Nanobody mutations at a charged and greasy site on a DUF5619 protein

This site asks a binder to cover exposed hydrophobic side chains while accommodating the charges around them, including a cluster of acids. The target is a DUF5619 domain-containing protein from Desulfobulbaceae, possibly one domain of a longer chain, and the binder is a nanobody. All structures here are computed, and every change in binding reflects a model's rating of the predicted interface rather than a measurement.

Target sequence: MQEIHITVDGIALDFETAKNIALAVAEKEGDEPMLISWNDRARDKHSPSCVKCELHGAPGWEVYGRNHGGRVRISVNKDDYVFIYS

Starting nanobody: QVQLQESGGGLVQAGGSLRLSCAASGRTISDYVMGWFRQAPGKEREFVAAVSRRGRSTYNADSVKGRFTISRDNAKNTVSLQMNSLKPEDTAVYYCAADRYSITDAGDYKYWGQGTQVTVSS

Predicted starting complex, target first:
């Protein structure tokens, strides 16, 4: 899975802004990417919401993304937000 | 906004096939990822399948992979779910849903249909 790291300074990020930034990058890296999983560390929320917080020593949302067609892992501000796209 | 209406549910024998349709109105679906979810009695709503905005990519839940096919017709503003090799475990209310980006978590989808019942008898 390709990893991309984005640092955003000079604005206060929220989840929706981070998601839109990550989407723009995902669309550059692939055709019609779809969001498979994500994590919002500050709010302690992730998608899919039903996966466990940790699976085999790794975050459940990350394992899910990797196993369900994840091609690009986009980290925003040192994993404050992570988005896994197809 | 987007209004979604499912059709095509019904009673079918195990091993049989059924095709669900979802008609959208209010806006064209060309800007949306379209998905199908289902909910059996006493269970949480679960992801079934999703299709990208232009239809180039599809995803299926592991439980239906190889049996169900999602498709879309943006000109007719519809999305469909072809269900083959049906099992009693597929019995549920099936919901059409739309969101701009997300695939799998029901909590991420903004627009929902009213649902259509699918019952698979053994």
């Amino acid at each position: 899975m390709q990893e991309i790291h984005i640092t955003v300074d000079g604005i206060a990020l929220d989840f929706e802004t981070a998601k839109n930034i990550a989407l723009a990058v995902a669309e550059k890296e692939g055709d019609e990417p779809m969001l498979i999983s994500w994590n919002d560390r500050a709010r302690d929320k992730h998608s899919p919401s039903c996966v466990k917080c940790e699976l085999h020593g790794a975050p459940g949302w990350e394992v899910y993304g990797r196993n369900h067609g994840g091609r690009v892992r986009i980290s925003v501000n040192k994993d404050d937000y992570v988005f896994i796209y197809s | 906004q987007v209004q979604l209406q499912e059709s095509g549910g019904g009673l079918v024998q195990a091993g049989g096939s059924l095709r669900l349709s979802c008609a959208a109105s209010g806006r064209t679906i060309s800007d949306y990822v379209m998905g199908w979810f289902r909910q059996a009695p006493g269970k949480e709503r679960e992801f079934v399948a999703a299709v990208s905005r232009r239809g180039r990519s599809t995803y299926n839940a592991d439980s239906v992979k190889g049996r169900f096919t999602i498709s879309r017709d943006n000109a007719k503003n519809t999305v469909s779910l072809q269900m083959n090799s049906l099992k009693p475990e597929d019995t549920a209310v099936y919901y059409c849903a739309a969101d701009r980006y997300s695939i799998t978590d029901a909590g991420d989808y903004k627009y929902w249909g009213q649902g259509t019942q699918v019952t698979v008898s053994s």

Numbering is sequential along each chain and follows no antibody scheme. Mutations are always in the nanobody, and each variant is compared with the parent sequence, the best design up to that point.

Variant 1. Y59P and Y101F replace two tyrosines: Tyr59 in CDR2 lies against target Met34, Ile36, His68 and Ser86, while Tyr101 in CDR3 covers target Lys19 and Leu23 and pairs its backbone with Leu35. The combination is predicted to be tolerated, with no real gain, and is not kept. Phe101 retains the tyrosine's contacts, whereas Pro59 reaches only target Met34, suggesting that neither the hydroxyl at 101 nor the ring at 59 is essential.

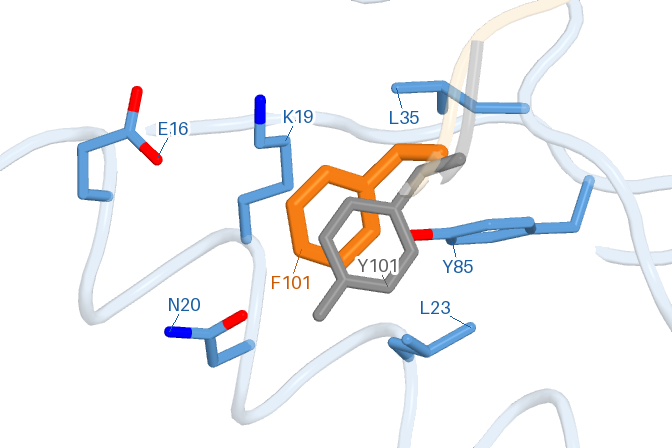
Y101F near target Lys19, Leu23 and Leu35, with the old side chain gray, the new one orange and target residues blue. Each close-up shows one of several predicted models, with close polar atoms joined by dashes; the discussion ignores those that don't recur across predictions.

Variant 2. S52R and R54H alter CDR2, where Ser52 hydrogen-bonds to target Glu32 and touches Met34, and Arg54 forms salt bridges with target Asp31 and Glu32. The calculation disfavors the pair. No reliable binding pose emerges, so crowding at 52 and loss of charge at 54 are only possible explanations.

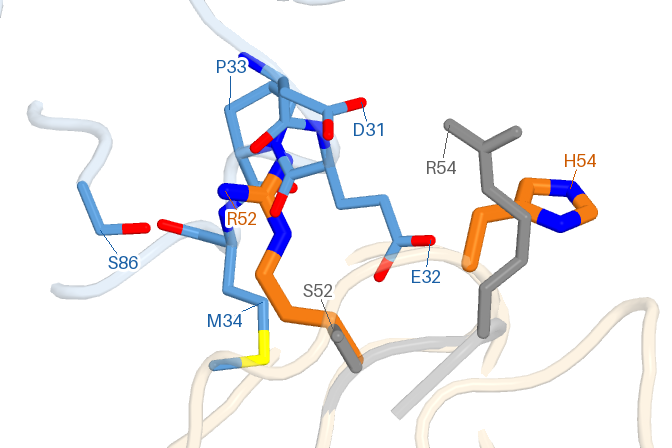
S52R and R54H, superimposed on the parent's pose, near target Asp31, Glu32 and Met34.

Variant 3. R53W removes a CDR2 salt bridge to target Glu27, and Y101S removes the ring covering target Lys19 and Leu23. Together they are predicted to strengthen binding, and this becomes the parent sequence. Trp53 rests against target Glu27, Glu32 and Pro33, while Ser101 keeps the backbone pairing with Leu35. Nanobody Asp99 now reaches target Lys19 and nanobody Arg100 reaches Leu23, although some polar contacts elsewhere disappear. The broad indole and a resettled CDR3 may both contribute.

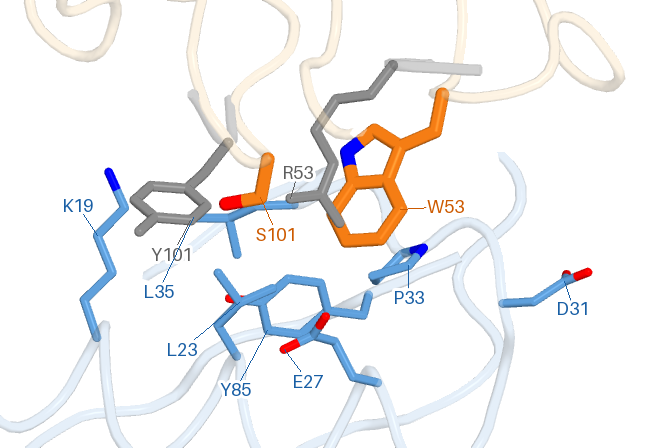
R53W and Y101S with target Lys19, Leu23, Glu27, Pro33 and Leu35.

Variant 4. D99G, S102N and D105E all lie in CDR3. Asp99 forms a salt bridge with target Lys19, Ser102 grazes target Lys19 and Leu35, and Asp105 hydrogen-bonds to target Ser47 and the Ser49 backbone beside Pro48. The set is predicted to weaken binding. The model cannot place this variant confidently, leaving the responsible mutation unknown.

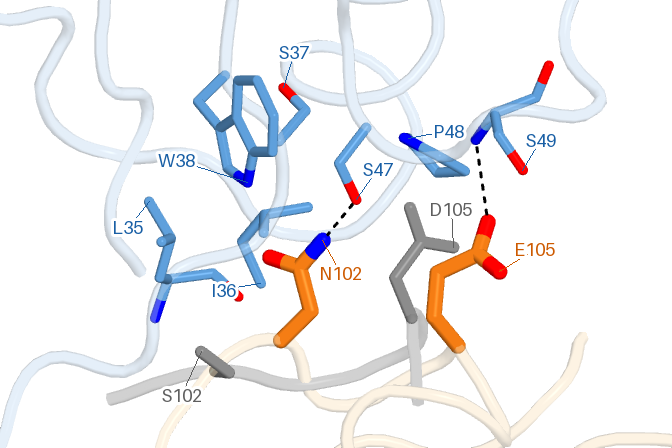
S102N and D105E near target Leu35, Trp38, Ser47, Pro48 and Ser49.

Variant 5. A50W and S57I enlarge two CDR2 residues that only brush target Met34 and, for Ser57, Glu32; D105E lengthens the acid beside target Ser47. This variant is disfavored by the calculation, and its pose is uncertain. Sharing D105E with variant 4 casts suspicion on the longer acid, but added bulk in CDR2 could equally be responsible.

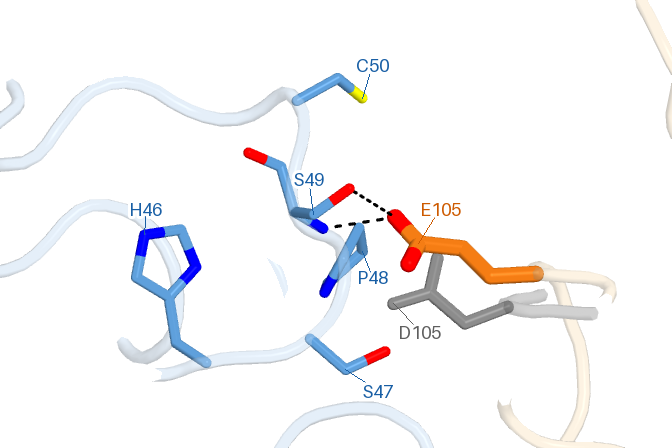
D105E beside target Ser47, Pro48 and Ser49.

Variant 6. R54S and R100E replace arginines that form salt bridges with target Asp31 and Glu27, respectively; Arg100, in CDR3, also lies on target Leu23. The change is predicted to be damaging. There is no dependable pose to inspect, but removing two positive charges and adding a negative one plausibly suits this acidic surface poorly.

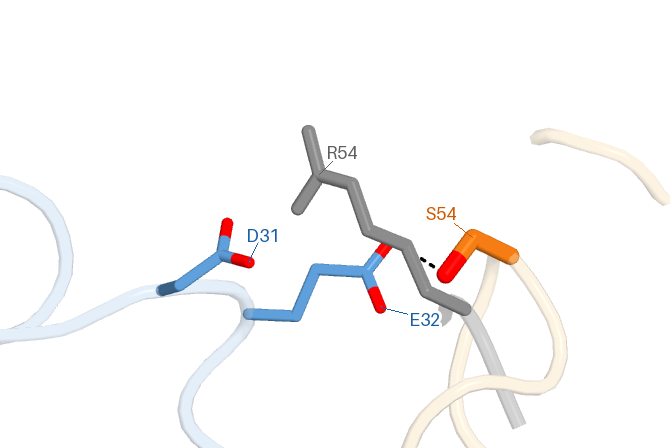
R54S facing target Asp31 and Glu32.

Variant 7. Y59L, I103A and T104I change both loops. Tyr59 touches target Met34 and hydrogen-bonds to the His68 backbone. In CDR3, Ile103 lies on target Met34, Leu35 and Ile36, while Thr104 scarcely reaches target Pro48 and Tyr64. The calculation strongly favors the trio, which becomes the parent sequence. Leu59 meets target His68, Ala103 touches Met34 and recovers a backbone pairing with Leu35, and Ile104 packs against Pro48 and Tyr64. Nanobody Trp53 and Gly55 also gain backbone hydrogen bonds to target Glu32. Less bulk at 103 may let the backbones approach while 104 adds hydrophobic contact, but the contributions cannot be separated.

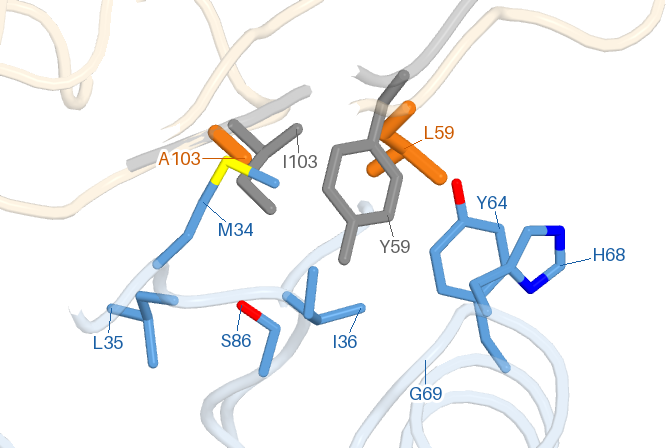
Y59L and I103A near target Met34, Leu35, Ile36 and His68.

Variant 8. S52H and I104R replace the serine against target Glu32 and Met34 and the isoleucine against target Pro48 and Tyr64. Binding is predicted to weaken. His52 hydrogen-bonds to target Glu27, and Arg104 bonds to Tyr64 but leaves Pro48. Nanobody Val33 loses target Met34, and nanobody Trp53 loses Glu32, so the new polar contacts apparently fail to repay the disturbed packing.

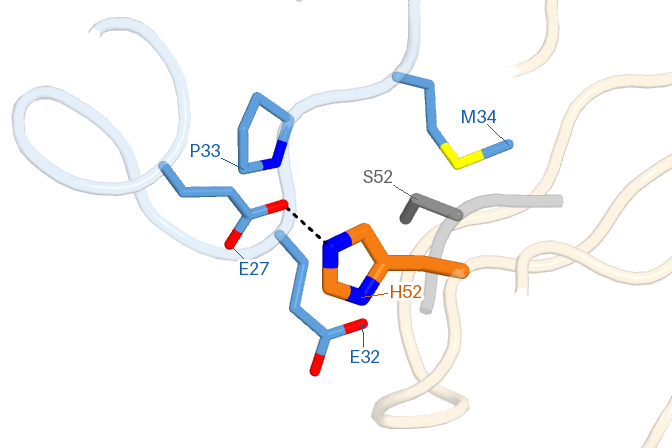
S52H among target Glu27, Glu32, Pro33 and Met34.

Variant 9. A50V, G55A and R56G modify CDR2, where Ala50 skims target Met34 and both Gly55 and Arg56 make backbone hydrogen bonds to target Glu32. The Arg56 side chain also lies along Glu32, near the like charge of target Arg71. The result is predicted to be severely damaging. Val50 gains contact with target Met34 and Gly56 keeps its backbone bond, but Ala55 loses its own. A side chain at 55 may distort the turn, though this variant does not isolate that effect.

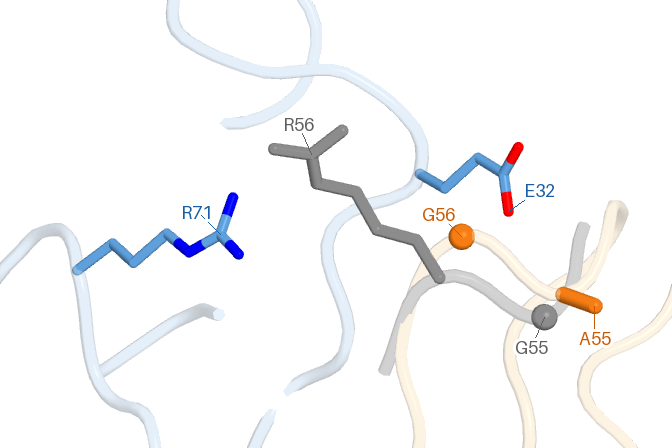
G55A and R56G near target Glu32 and Arg71.

Variant 10. R56S shortens the residue lying along target Glu32, and I104L reshapes the one against target Pro48 and Tyr64. The calculation finds little difference, so the parent sequence stays. Ser56 keeps the backbone bond to target Glu32 and adds another hydrogen bond, while Leu104 preserves the packing. Both seem able to do their predecessors' main jobs.

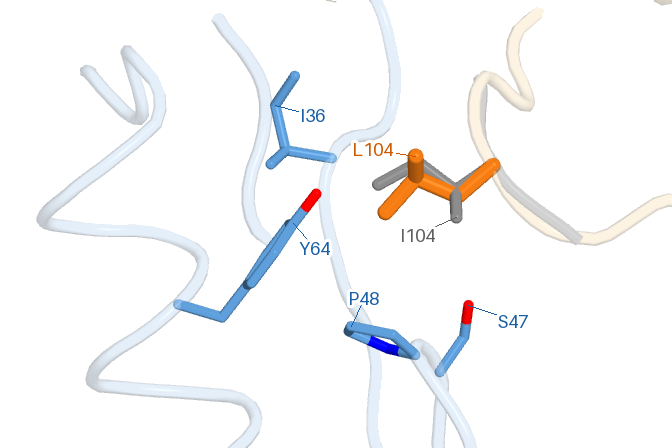
I104L beside target Pro48 and Tyr64.

Variant 11. D99S removes an acid that by now makes only marginal contact with target Lys19. It is predicted to be advantageous and is carried forward. Ser99 has no persistent target contact, so the benefit is probably indirect, perhaps from less negative charge near an acidic site. Among other shifts, nanobody Arg56 gains a salt bridge to target Asp31, framework Asp62 bonds to target His68, and nanobody Asp105 bonds to target Trp38.

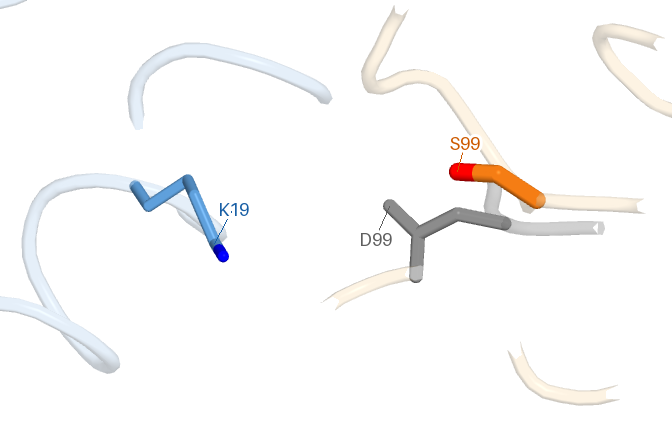
D99S near target Lys19.

Variant 12. G55N replaces the glycine whose backbone hydrogen-bonds to target Glu32. This single mutation is predicted to weaken binding greatly. Asn55 loses the bond, while nanobody Ser52 and Trp53 lose contact with target Met34 and Glu27, respectively. As with Ala55, the likely explanation is that the turn needs glycine's small size or backbone freedom.

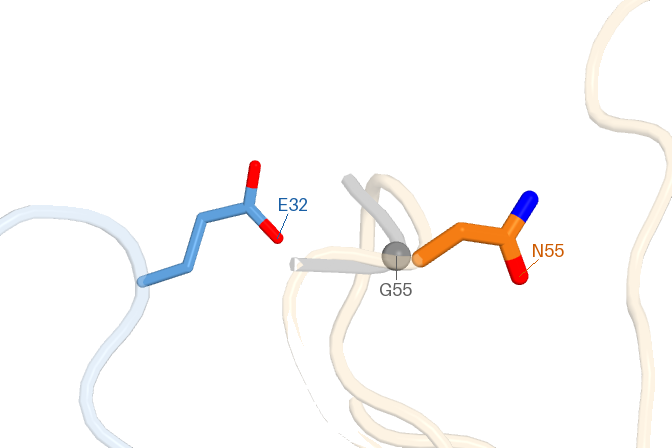
G55N next to target Glu32.

Variant 13. T58S, L59R and I104M change Thr58, at the fringe of target Met34; Leu59, now against target Ile36 and His68; and Ile104, against target Pro48 and Tyr64. The calculation strongly disfavors them. Ser58 and Met104 keep similar contacts, while Arg59 moves onto target Met34 and Ile36 and bonds to Tyr64. Backbone bonds from nanobody Gly55 to target Glu32 and nanobody Ser101 to target Leu35 disappear. A long, charged residue on this hydrophobic patch may displace both loops, although the other mutations could contribute.

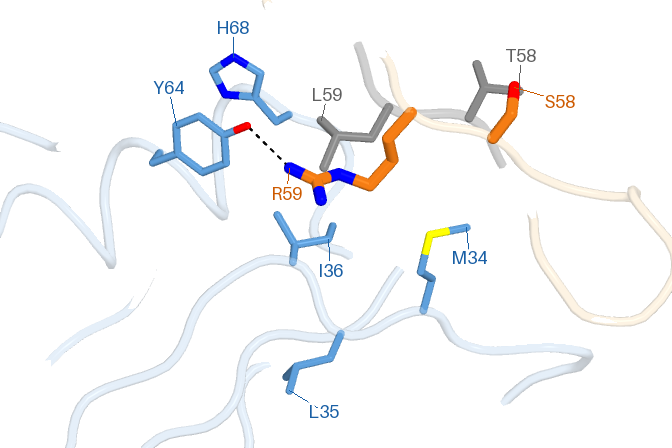
T58S and L59R near target Met34, Ile36, Tyr64 and His68.

Variant 14. S52L replaces the serine bonded to target Glu32, and D108E extends a CDR3 acid that pairs with target Lys19 near the like-charged Glu16. The pair is predicted to be highly damaging, and no trustworthy pose results. Leucine cannot supply serine's side-chain hydrogen bond and may crowd the site; the effect of Glu108 is unresolved.

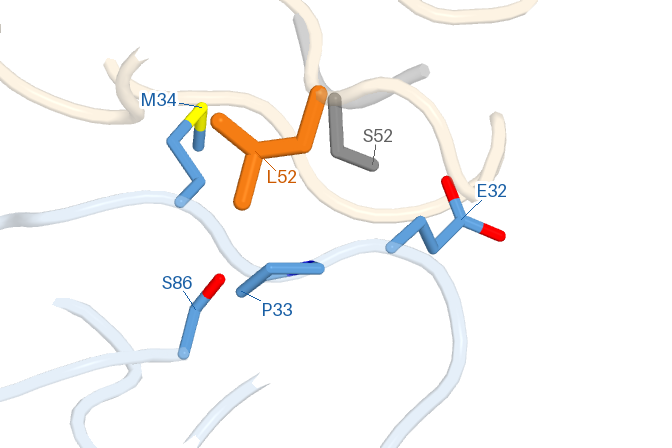
S52L, superimposed on the parent's pose, near target Glu32, Pro33 and Met34.

Variant 15. D105G removes the carboxylate that hydrogen-bonds to target Trp38 and Ser47. It is disfavored by the calculation. Gly105 makes no lasting contact, and nanobody Arg56 and Asp62 also lose their links to target Asp31 and His68. Asp105 therefore appears to anchor this edge of the interface.

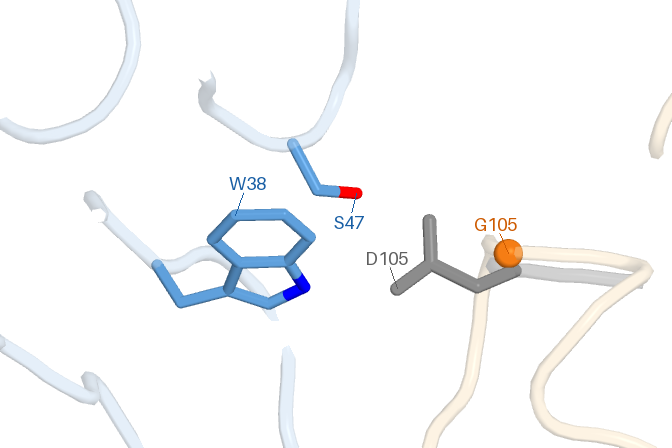
D105G beside target Trp38 and Ser47.

Variant 16. S52P, R54T and R56Y replace three residues that hydrogen-bond to target Glu32, with both arginines also forming salt bridges to target Asp31. Predicted binding weakens sharply. The model finds no convincing pose, but lost charge pairing and a proline-constrained loop are plausible causes.

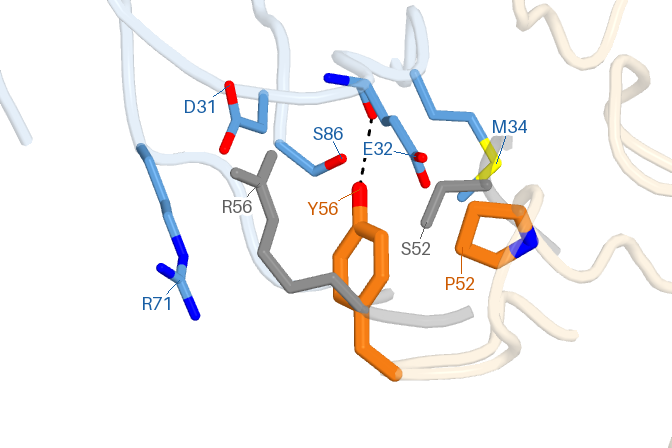
S52P and R56Y near target Asp31, Glu32, Met34 and Arg71.

The best design overall is variant 11, carrying R53W, Y59L, D99S, Y101S, I103A and T104I. Its interface is confidently modelled, and it is strongly favored over the starting nanobody.

Final sequence: QVQLQESGGGLVQAGGSLRLSCAASGRTISDYVMGWFRQAPGKEREFVAAVSWRGRSTLNADSVKGRFTISRDNAKNTVSLQMNSLKPEDTAVYYCAASRSSAIDAGDYKYWGQGTQVTVSS

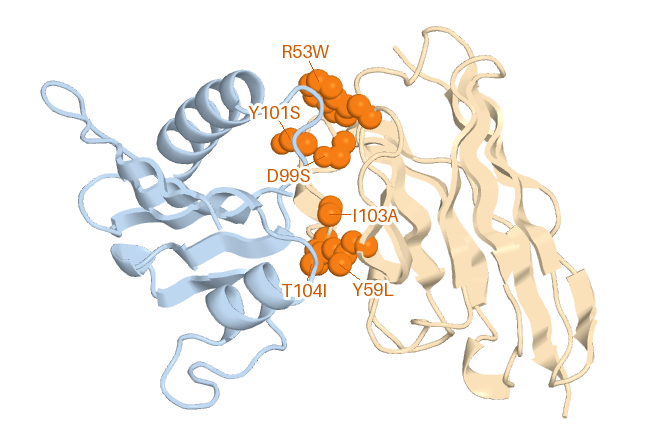
The final complex, with the target pale blue, the nanobody pale orange and side chains that differ from the start shown as orange spheres.

The predictions favor a CDR2 that fits closely around target Asp31 to Met34, with a small hydrogen-bonding serine at 52, a broad tryptophan at 53, a positive arginine at 54 and glycine at 55. Position 56 appears to accept serine as well as arginine, and leucine at 59 suits target Ile36 and His68. In CDR3, they favor small residues at 101 and 103 whose backbones pair with target Leu35, isoleucine or leucine at 104 against target Pro48 and Tyr64, and aspartate at 105 for target Trp38 and Ser47. Neutral serine is preferred to aspartate at 99, while nanobody Arg100 and Asp108 pair with target Glu27 and Lys19.

The predictions argue against larger residues at 52, side chains at 55, arginine at 59 or 104, and removing the positive charges at 54 and 100. Only the preferences at 55, 99 and 105 are supported by single mutations; the others are inferred from combinations.